# Mutating a minibinder against a Collinsella methyltransferase

The surface this binder covered was a helix with loops on either side, offering a mix of aromatic, small nonpolar and charged side chains. It belongs to the methylated-DNA--protein-cysteine methyltransferase of Collinsella, and the sequence used may be just one domain of that protein.

Target sequence: MITKSYRSPLGMITLAADARGLTGLWFEGQAHYGATLDGEGVPNGLGSASAVLDYTWAWLDTFFAGRAPAYTPPLHLIGTPFQLEVWGVLQGVPRGSTVTYSWVADEICRRRLAAGDERSTSPRAVGGAVGRNPVSIIVPCHRVVGANGALTGYAGGLDRKKWLLDVEKRFCNDAGARL

The starting design, a helical minibinder of 94 residues: SSEAEADRQFAEIESRLLPGMRETFRHMVAAFREFARKHGQPFSVENSIKWIEGPEGKELAKILRKYLPTLDESAALQLLKGAAKILKEYLKSQ

Structure prediction before any mutation:
């Protein structure tokens, strides 16, 4: 697994990738910083980890310039099965939109039922997984809010959460908001 | 022809990429082909690397931005840098 530092308007960001994709994107000082750094990664023979970091760098440059990136860097999300379910739902929340923790819990239940799984989940369990998102910004945990739009929490801090939401509302082109 | 060989090589490289990199890679290959045609130069993996790493990279970035218009020049050059790493690793494996 390799890392690269990116200087952003929100402070320093550490990127991490392996041969399967981006494994981490963390703000300096955030909760759960570096949780996936002890993985080895699997080489695919084409310098993939370094190229993933270059793709991610270009994505961040586009995003912080106020434009909607037209692609998503390959992700290698490492977590529990439940965490992967939650982060998978988050990836569908468009830029400029927010959802509630309850909405995410309901969406997981709908997907489970469609697959023949009747197990339920709760907004509190969802909140735990949202807070452990290893790939900030690109997996958009900042778009999950409490009732009436309350920001409630963010691993990178509420100032960063508010900043991200405000910038995404102001994007002149909403092409990337449909993620 | 040598263009047919380049087409086969780029298709093989694309098939070995992570799924999330393939569409962007296709746009970059389109930019390499356009550059080759405009300048009367061979369309090839080797030349694409040379252009990315040389002064031609700025023009390649301009061409790539036609396909990915949200990129600025710096972001386009960074994507091309990633492509050059992929292309070099492919050639080493041949």
């Amino acid at each position: 697994m390799i890392t690269k530092s990116y200087r952003s308007p929100l402070g320093m960001i550490t990127l991490a990738a392996d041969a399967r994709g981006l494994t981490g994107l963390w703000f300096e000082g955030q909760a759960h910083y570096g949780a996936t750094l002890d993985g080895e990664g699997v080489p695919n023979g084409l310098g993939s980890a370094s190229a993933v970091l270059d793709y991610t760098w270009a994505w961040l440059d586009t995003f912080f310039a106020g434009r909607a990136p037209a692609y998503t860097p390959p992700l290698h999300l490492i977590g529990t099965p439940f965490q992967l379910e939650v982060w998978g739902v988050l990836q569908g929340v468009p830029r400029g939109s927010t959802v509630t923790y309850s909405w995410v819990a309901d969406e997981i239940c709908r997907r489970r039922l469609a697959a023949g799984d009747e197990r339920s989940t709760s907004p509190r369990a969802v909140g735990g997984a949202v807070g452990r998102n290893p790939v900030s910004i690109i997996v958009p945990c900042h778009r999950v809010v409490g009732a009436n739009g309350a920001l409630t929490g963010y691993a990178g801090g509420l100032d960063r959460k508010k900043w991200l939401l405000d910038v995404e509302k102001r994007f002149c082109n909403d092409a990337g908001a449909r993620l | 022809s040598s263009e047919a060989e380049a087409d086969r090589q780029f298709a093989e490289i694309e098939s070995r990429l992570l799924p999330g990199m393939r569409e962007t890679f296709r746009h970059m290959v389109a930019a390499f082909r356009e550059f080759a045609r405009k300048h009367g130069q061979p369309f090839s993996v080797e030349n694409s690397i040379k252009w990315i790493e040389g002064p031609e990279g700025k023009e390649l970035a301009k061409i790539l931005r036609k396909y990915l218009p949200t990129l600025d020049e710096s972001a386009a050059l960074q994507l091309l840098k990633g492509a050059a790493k992929i292309l070099k690793e492919y050639l080493k494996s041949q």

All structures and binding effects here were computed, not measured. At each step, a script mutated the best design so far, called the template, and the variant was compared with it.

## Step 1: Thr70 to Met

The binder's Thr70 sat in a loop, hydrogen bonding with the target's Arg67 and the backbone of Ala68. The predicted effect of Met here was a large impairment.

No reliable complex emerged. Methionine lacks threonine's hydroxyl, so losing a polar anchor may have contributed.

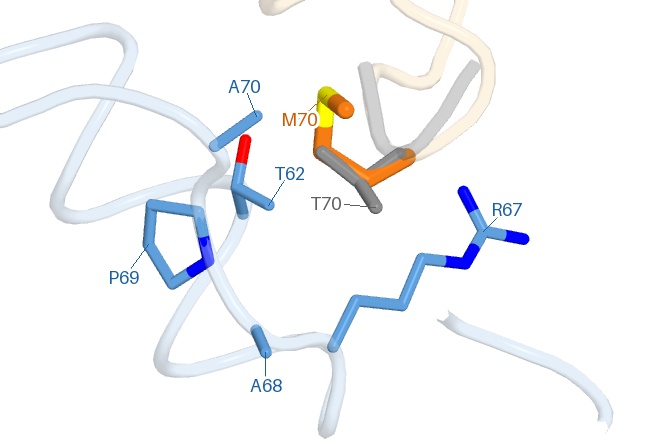
Thr70 to Met near target Arg67 and Ala68, with the old side chain gray, the new one orange and target residues blue. Throughout, dashed lines are the polar contacts of just the one model drawn; only those that persist from model to model count as bonds in the text.

## Step 2: Thr24 to Ser, Tyr90 to His

The binder's Thr24, in helix 2, rested on target Tyr55, while Tyr90, in helix 5, lay against target Leu46. In silico, this variant's affinity fell far below the template's.

The binder docked differently, with Ser24 only grazing target Ala51 and His90 finding no lasting partner. Both mutations reduced nonpolar surface, and either could have loosened the fit.

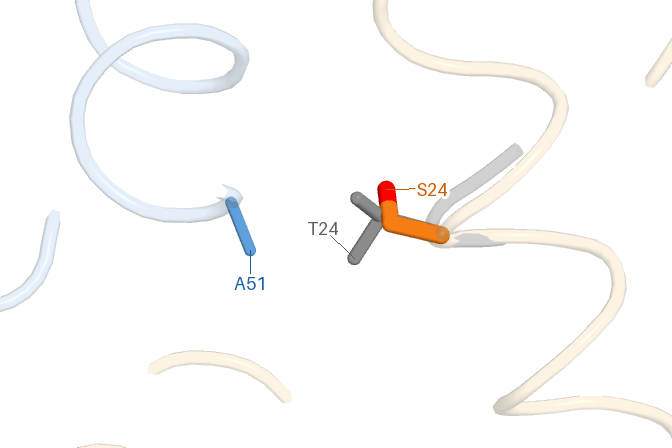
Thr24 to Ser near target Ala51, with the old binder overlaid on the new pose.

## Step 3: Leu17 to Asn, Ala75 to Gly, Ile86 to Met

The binder's loop residue Leu17 brushed target Leu46, and in helix 5, Ala75 and Ile86 sat against target Ala58 and Ala51, respectively. If tested, this variant should come out level with the template.

It adopted another pose, in which Met86 met target Tyr71, Gly75 skimmed the target around Arg20 and Pro74, and Asn17 made no steady contact. The tie therefore said little about the original contacts, and the template stayed.

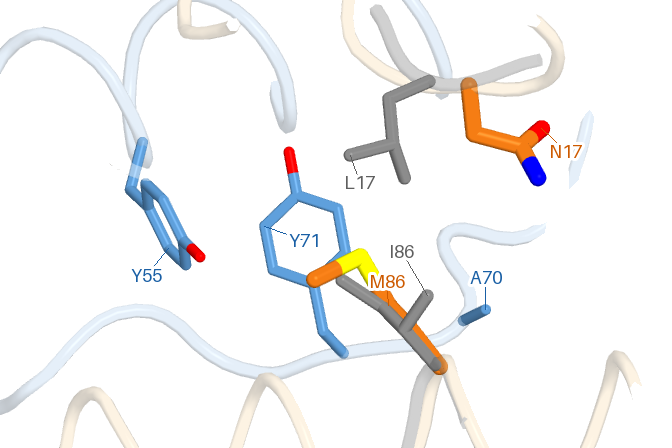
Ile86 to Met and Leu17 to Asn with target Tyr55, Ala70 and Tyr71, the old binder overlaid on the new pose.

## Step 4: Arg16 to Gln

Arg16, in the binder's first helix, leaned on target Leu46. For predicted binding, Gln was probably a wash.

Gln16 kept that contact, which suggests that it depended on the side chain's carbon stem more than its charge. Elsewhere, binder Asp72 came near the similarly charged target Asp61. The mutation was not kept.

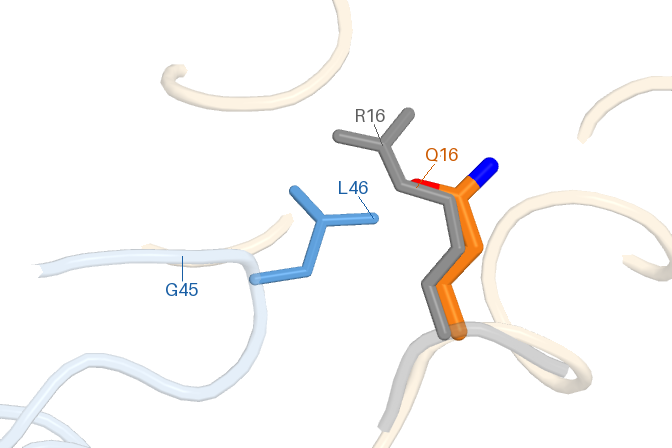
Arg16 to Gln beside target Gly45 and Leu46.

## Step 5: Phe25 to Leu

The binder's Phe25, in helix 2, made only glancing contact with target Tyr55. With Leu in its place, computed affinity dropped steeply.

The model found no dependable pose. So slight a contact does not explain the loss, though the ring may have supported the binder's own fold.

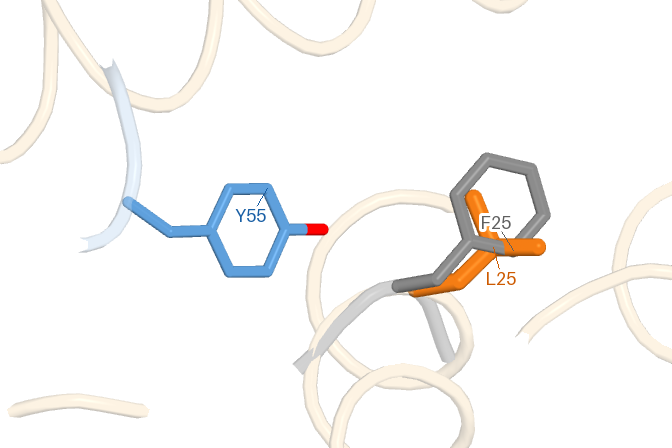
Phe25 to Leu near target Tyr55, with the variant overlaid on the template's pose.

## Step 6: Thr70 to Glu, Asp72 to Asn

Binder Thr70 hydrogen bonded with target Arg67 and Ala68, and its loop neighbor Asp72 just reached Arg67. This pair would be expected to finish ahead of the template.

Glu70 lay across target Thr62, Arg67, Pro69 and Ala70, kept a backbone hydrogen bond to Arg67, and added one to the backbone of Ala70 and a salt bridge with Arg178. Asn72 remained peripheral. Glutamate's reach and polar tip plausibly suited this loop, but removing the charge at 72 may also have helped. Both mutations entered the template.

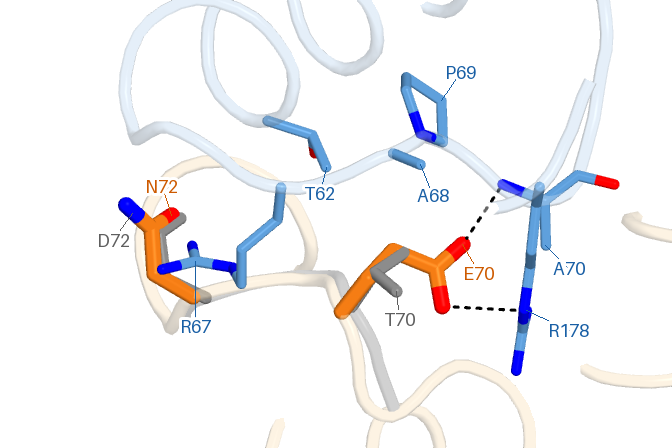
Thr70 to Glu and Asp72 to Asn among target Thr62, Arg67, Ala70 and Arg178.

## Step 7: Gly82 to Ala

Gly82, in the binder's helix 5, hardly reached target Ala51 and Asp54. Ala was a probable improvement in modelled binding.

The added methyl group nestled against target Ala51, Asp54 and Tyr55, and binder Met21 gained a backbone hydrogen bond to Tyr55. Binder Glu70 and Glu89 slipped off target Pro69 and Leu46, respectively. Alanine likely filled a small gap while also steadying the helix, and it was carried forward.

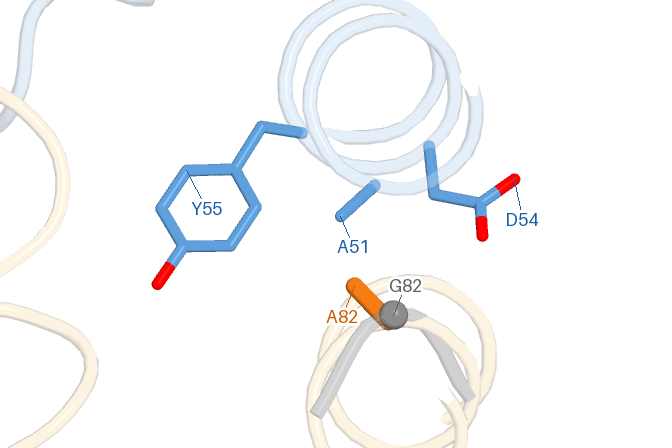
Gly82 to Ala against target Ala51, Asp54 and Tyr55.

## Step 8: Ser74 to Gly, Gln78 to Asp

In helix 5, binder Ser74 hydrogen bonded to target Asp61, while Gln78 bonded to target Asp54 and lay along Trp57 and Ala58. The variant's computed affinity declined relative to the template.

Gly74 had no stable contact, and Asp78 lost glutamine's interactions while placing a negative charge near Asp61. Binder Met28 also left target Tyr55. Lost hydrogen bonds and repulsion from this acidic patch could both have mattered.

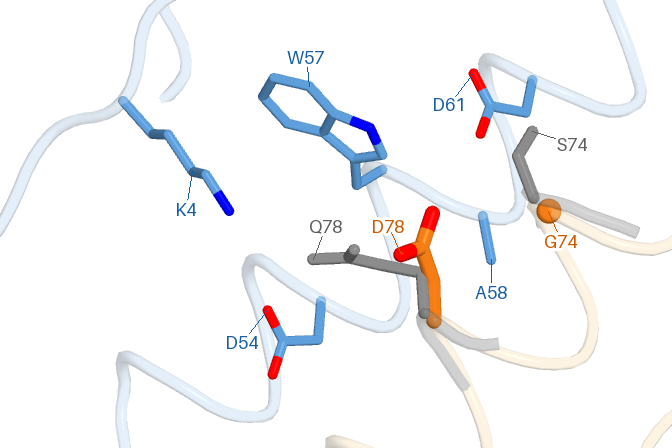
Gln78 to Asp and Ser74 to Gly facing target Asp54, Trp57, Ala58 and Asp61.

## Step 9: Glu70 to Trp, Leu79 to Lys, Glu89 to Gln

Binder Glu70 now touched target Thr62, Arg67 and Ala70. In helix 5, Leu79 fitted against target Tyr55, Ala58 and Tyr71, and Glu89 skimmed Gly45 and Ser48. In a test, this variant should trail the template badly.

No convincing pose formed. A charged lysine in a nonpolar site is a natural suspect, as is the bulky tryptophan, but neither was tried alone.

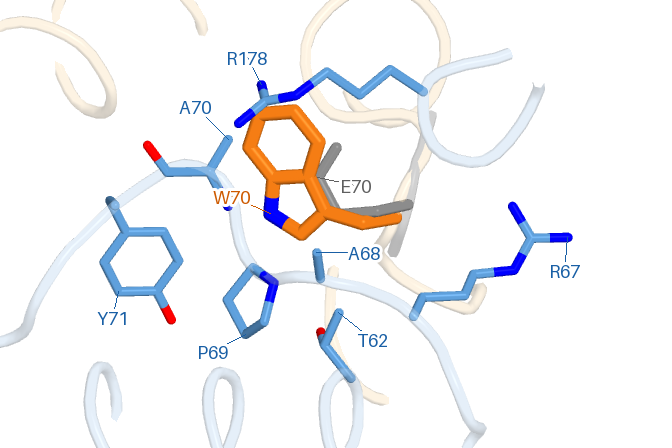
Glu70 to Trp near target Thr62, Arg67 and Ala70, overlaid on the template's pose.

## Step 10: Ala75 to His, Ala82 to Tyr, Lys85 to Arg

Along helix 5, binder Ala75 touched target Ala58, Ala82 sat against Ala51, Asp54 and Tyr55, and Lys85 formed a hydrogen bond with Ser50 and a salt bridge with Asp54. The prediction for this set was a severe impairment.

The complex could not be modelled with confidence. Rings replacing alanines probably crowded the closely packed helices, though arginine's share is unknown.

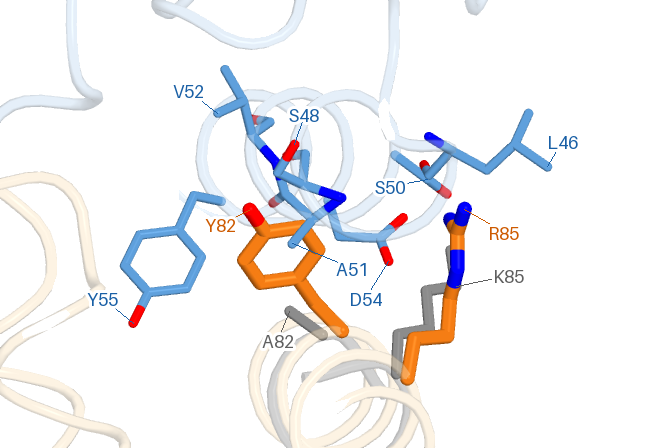
Ala82 to Tyr and Lys85 to Arg near target Ser50, Ala51, Asp54 and Tyr55, overlaid on the template's pose.

## Step 11: Leu18 to Ala, Glu70 to Ser, Glu89 to Ala

The binder's loop residue Leu18 rested on target Arg20 and Pro74, Glu70 spanned target Thr62, Arg67 and Ala70, and Glu89 was marginal. Modelled affinity fell sharply against the template.

Ala18 lost hold of the target, Ser70 offered only a hydrogen bond to the backbone of target Ala68, and Ala89 brushed Leu46. Shortening two well-placed side chains likely cost too much packing.

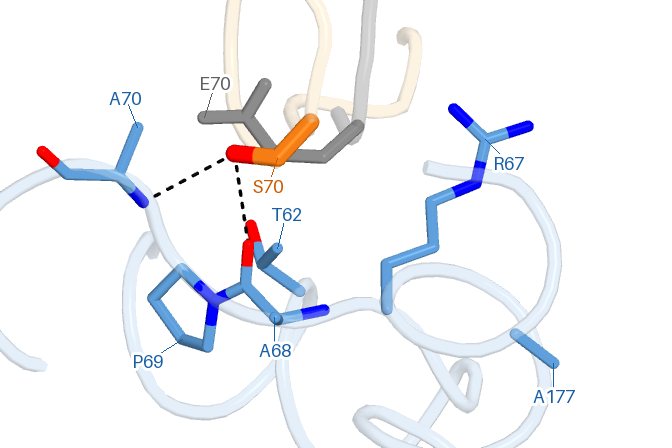
Glu70 to Ser beside target Arg67, Ala68 and Ala70.

## Step 12: Leu68 to Ile, Glu70 to Arg

Binder Leu68 grazed target Ala70, while Glu70, in the same loop, hydrogen bonded to that alanine's backbone and touched Thr62 and Arg67. The variant would be expected to run even with the template.

Ile68 still only grazed the target. Arg70 hydrogen bonded with target Arg67 and Ala68 and reached Asp174, suggesting that hydrogen bonding here mattered more than negative charge. The template was unchanged.

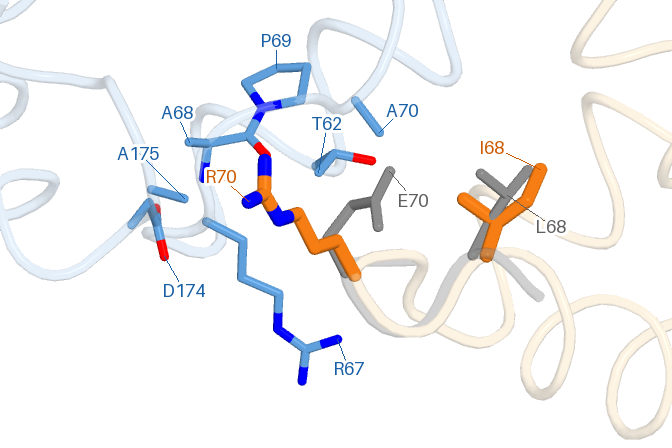
Glu70 to Arg and Leu68 to Ile near target Arg67, Ala68, Ala70 and Asp174.

## Step 13: Met21 to Glu, Glu70 to Leu, Lys85 to Thr

Binder Met21, in helix 2, contacted target Ala51, Tyr55 and Pro74. Glu70 held the target's loop at Ala70, and Lys85 engaged target Ser50 and Asp54. Together, the mutations were predicted to be a major setback.

No trustworthy pose remained. The variant put a charge into a nonpolar site and removed polar anchors from two others, so the cause could not be singled out.

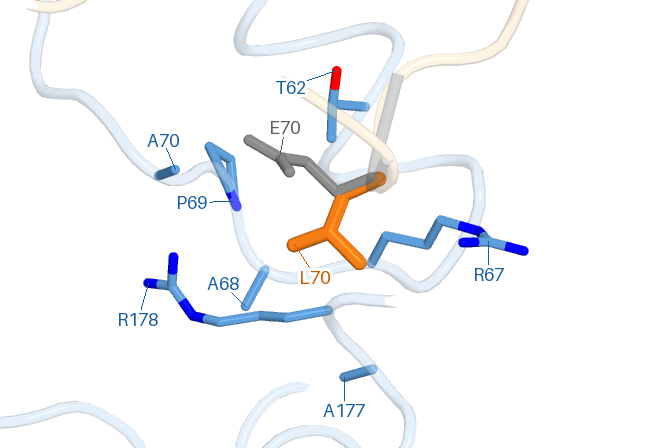
Glu70 to Leu near target Thr62, Arg67 and Ala70, overlaid on the template's pose.

## Step 14: Leu18 to Phe, Gln78 to Arg

Binder Leu18 lay on target Arg20 and Pro74, and Gln78 on target Asp54, Trp57 and Ala58. In silico, affinity was on par with the template.

Phe18 kept its partners and added target Val52. Arg78 preserved the packing and formed a salt bridge with Asp54, but approached the target's positive Lys4. Binder Met28 and Glu70 lost packing on target Tyr55 and Ala70, respectively. Gains and losses may have cancelled, and neither mutation was retained at this step.

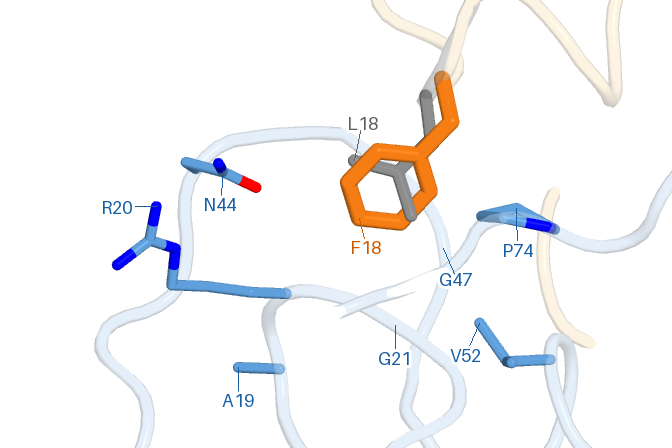
Leu18 to Phe among target Arg20, Val52 and Pro74.

## Step 15: Gly20 to Ala, Gln78 to Arg, Glu89 to Ala

Binder Gly20, in helix 2, scarcely met target Thr72 and Pro74. Gln78 hydrogen bonded to target Asp54, and Glu89 skimmed target Gly45 and Ser48. If tested, this variant should come out ahead of the template.

Ala20 settled against target Pro74, Arg78 again paired with Asp54 despite nearby Lys4, and Ala89 lightly touched Leu46. The added methyl group and salt bridge are plausible contributors, though no mutation was isolated. All three joined the template.

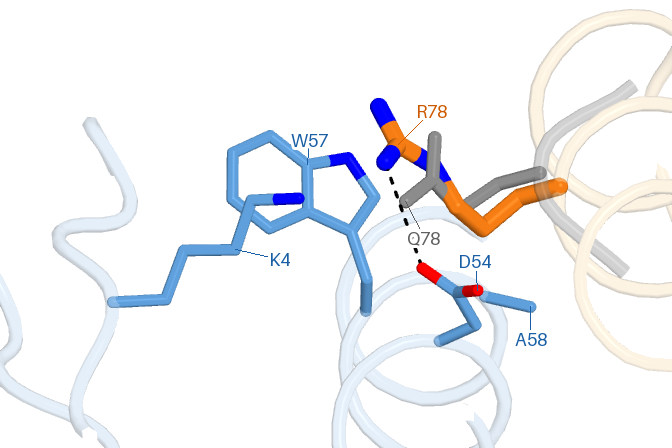
Gln78 to Arg beside target Lys4, Asp54, Trp57 and Ala58.

## Step 16: Ala75 to His, Ala82 to Val

Binder Ala75 faced target Ala58, and Ala82 faced target Ala51, Asp54 and Tyr55. The computed result of this pair was a large impairment.

Val82 kept the same neighbors, while His75 touched target Asp61 instead. Binder Arg78 gained a salt bridge with Asp61, but Met21 lost its contact with target Ala51 and its backbone hydrogen bond to Tyr55, and Leu17 left target Leu46. The extra bulk at either position may have pried the interface apart.

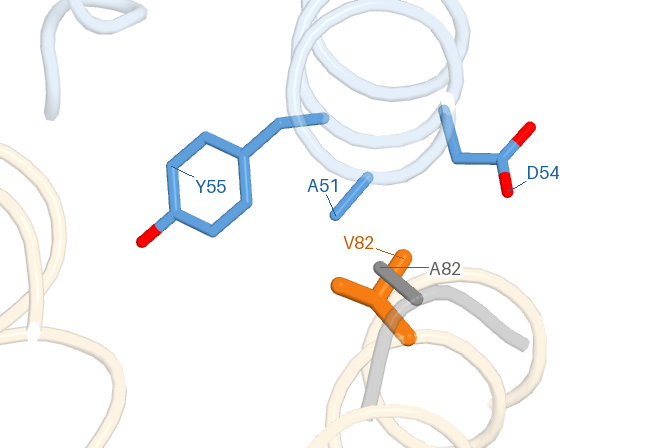
Ala82 to Val against target Ala51, Asp54 and Tyr55.

## What this target wants from a binder

The best design came from step 15 and combined Gly20 to Ala, Thr70 to Glu, Asp72 to Asn, Gln78 to Arg, Gly82 to Ala and Glu89 to Ala. It had a confidently modelled interface and was predicted to bind far better than the starting design.

Final sequence: SSEAEADRQFAEIESRLLPAMRETFRHMVAAFREFARKHGQPFSVENSIKWIEGPEGKELAKILRKYLPELNESAALRLLKAAAKILKAYLKSQ

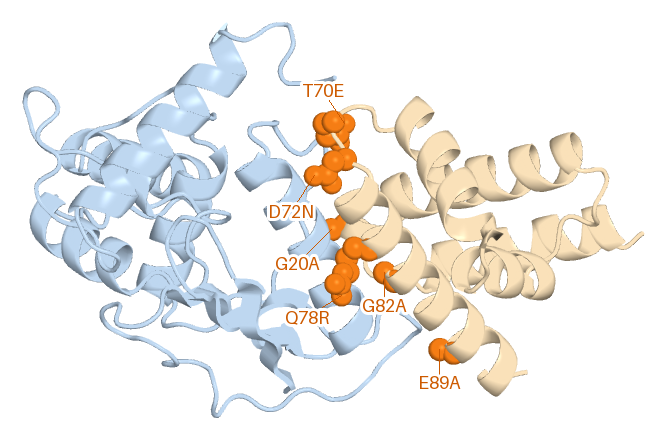
The final complex, with the target pale blue, the binder pale orange and side chains that differ from the start as orange spheres.

The predictions favored a nonpolar center, with binder Met21, Thr24, Met28 and Leu79 around target Tyr55. On the flanks, binder Leu18 and Ala20 covered target Pro74, and Ile13, Leu17 and Tyr90 gathered around target Leu46. Binder position 82 did best with alanine, which beat glycine, while variants enlarging both 75 and 82 fared much worse.

At the polar edge, the models favored binder Arg78 and Lys85 beside target Asp54, Ser74 beside target Asp61, and a long hydrogen-bonding side chain, Glu or Arg, at binder position 70. They argued against nonpolar residues at 70, an acid at 78, charges at 21 or 79, and trimming Leu18, although most of that evidence came from combined mutations. They also favored keeping binder Phe25, despite how little of the target it touched.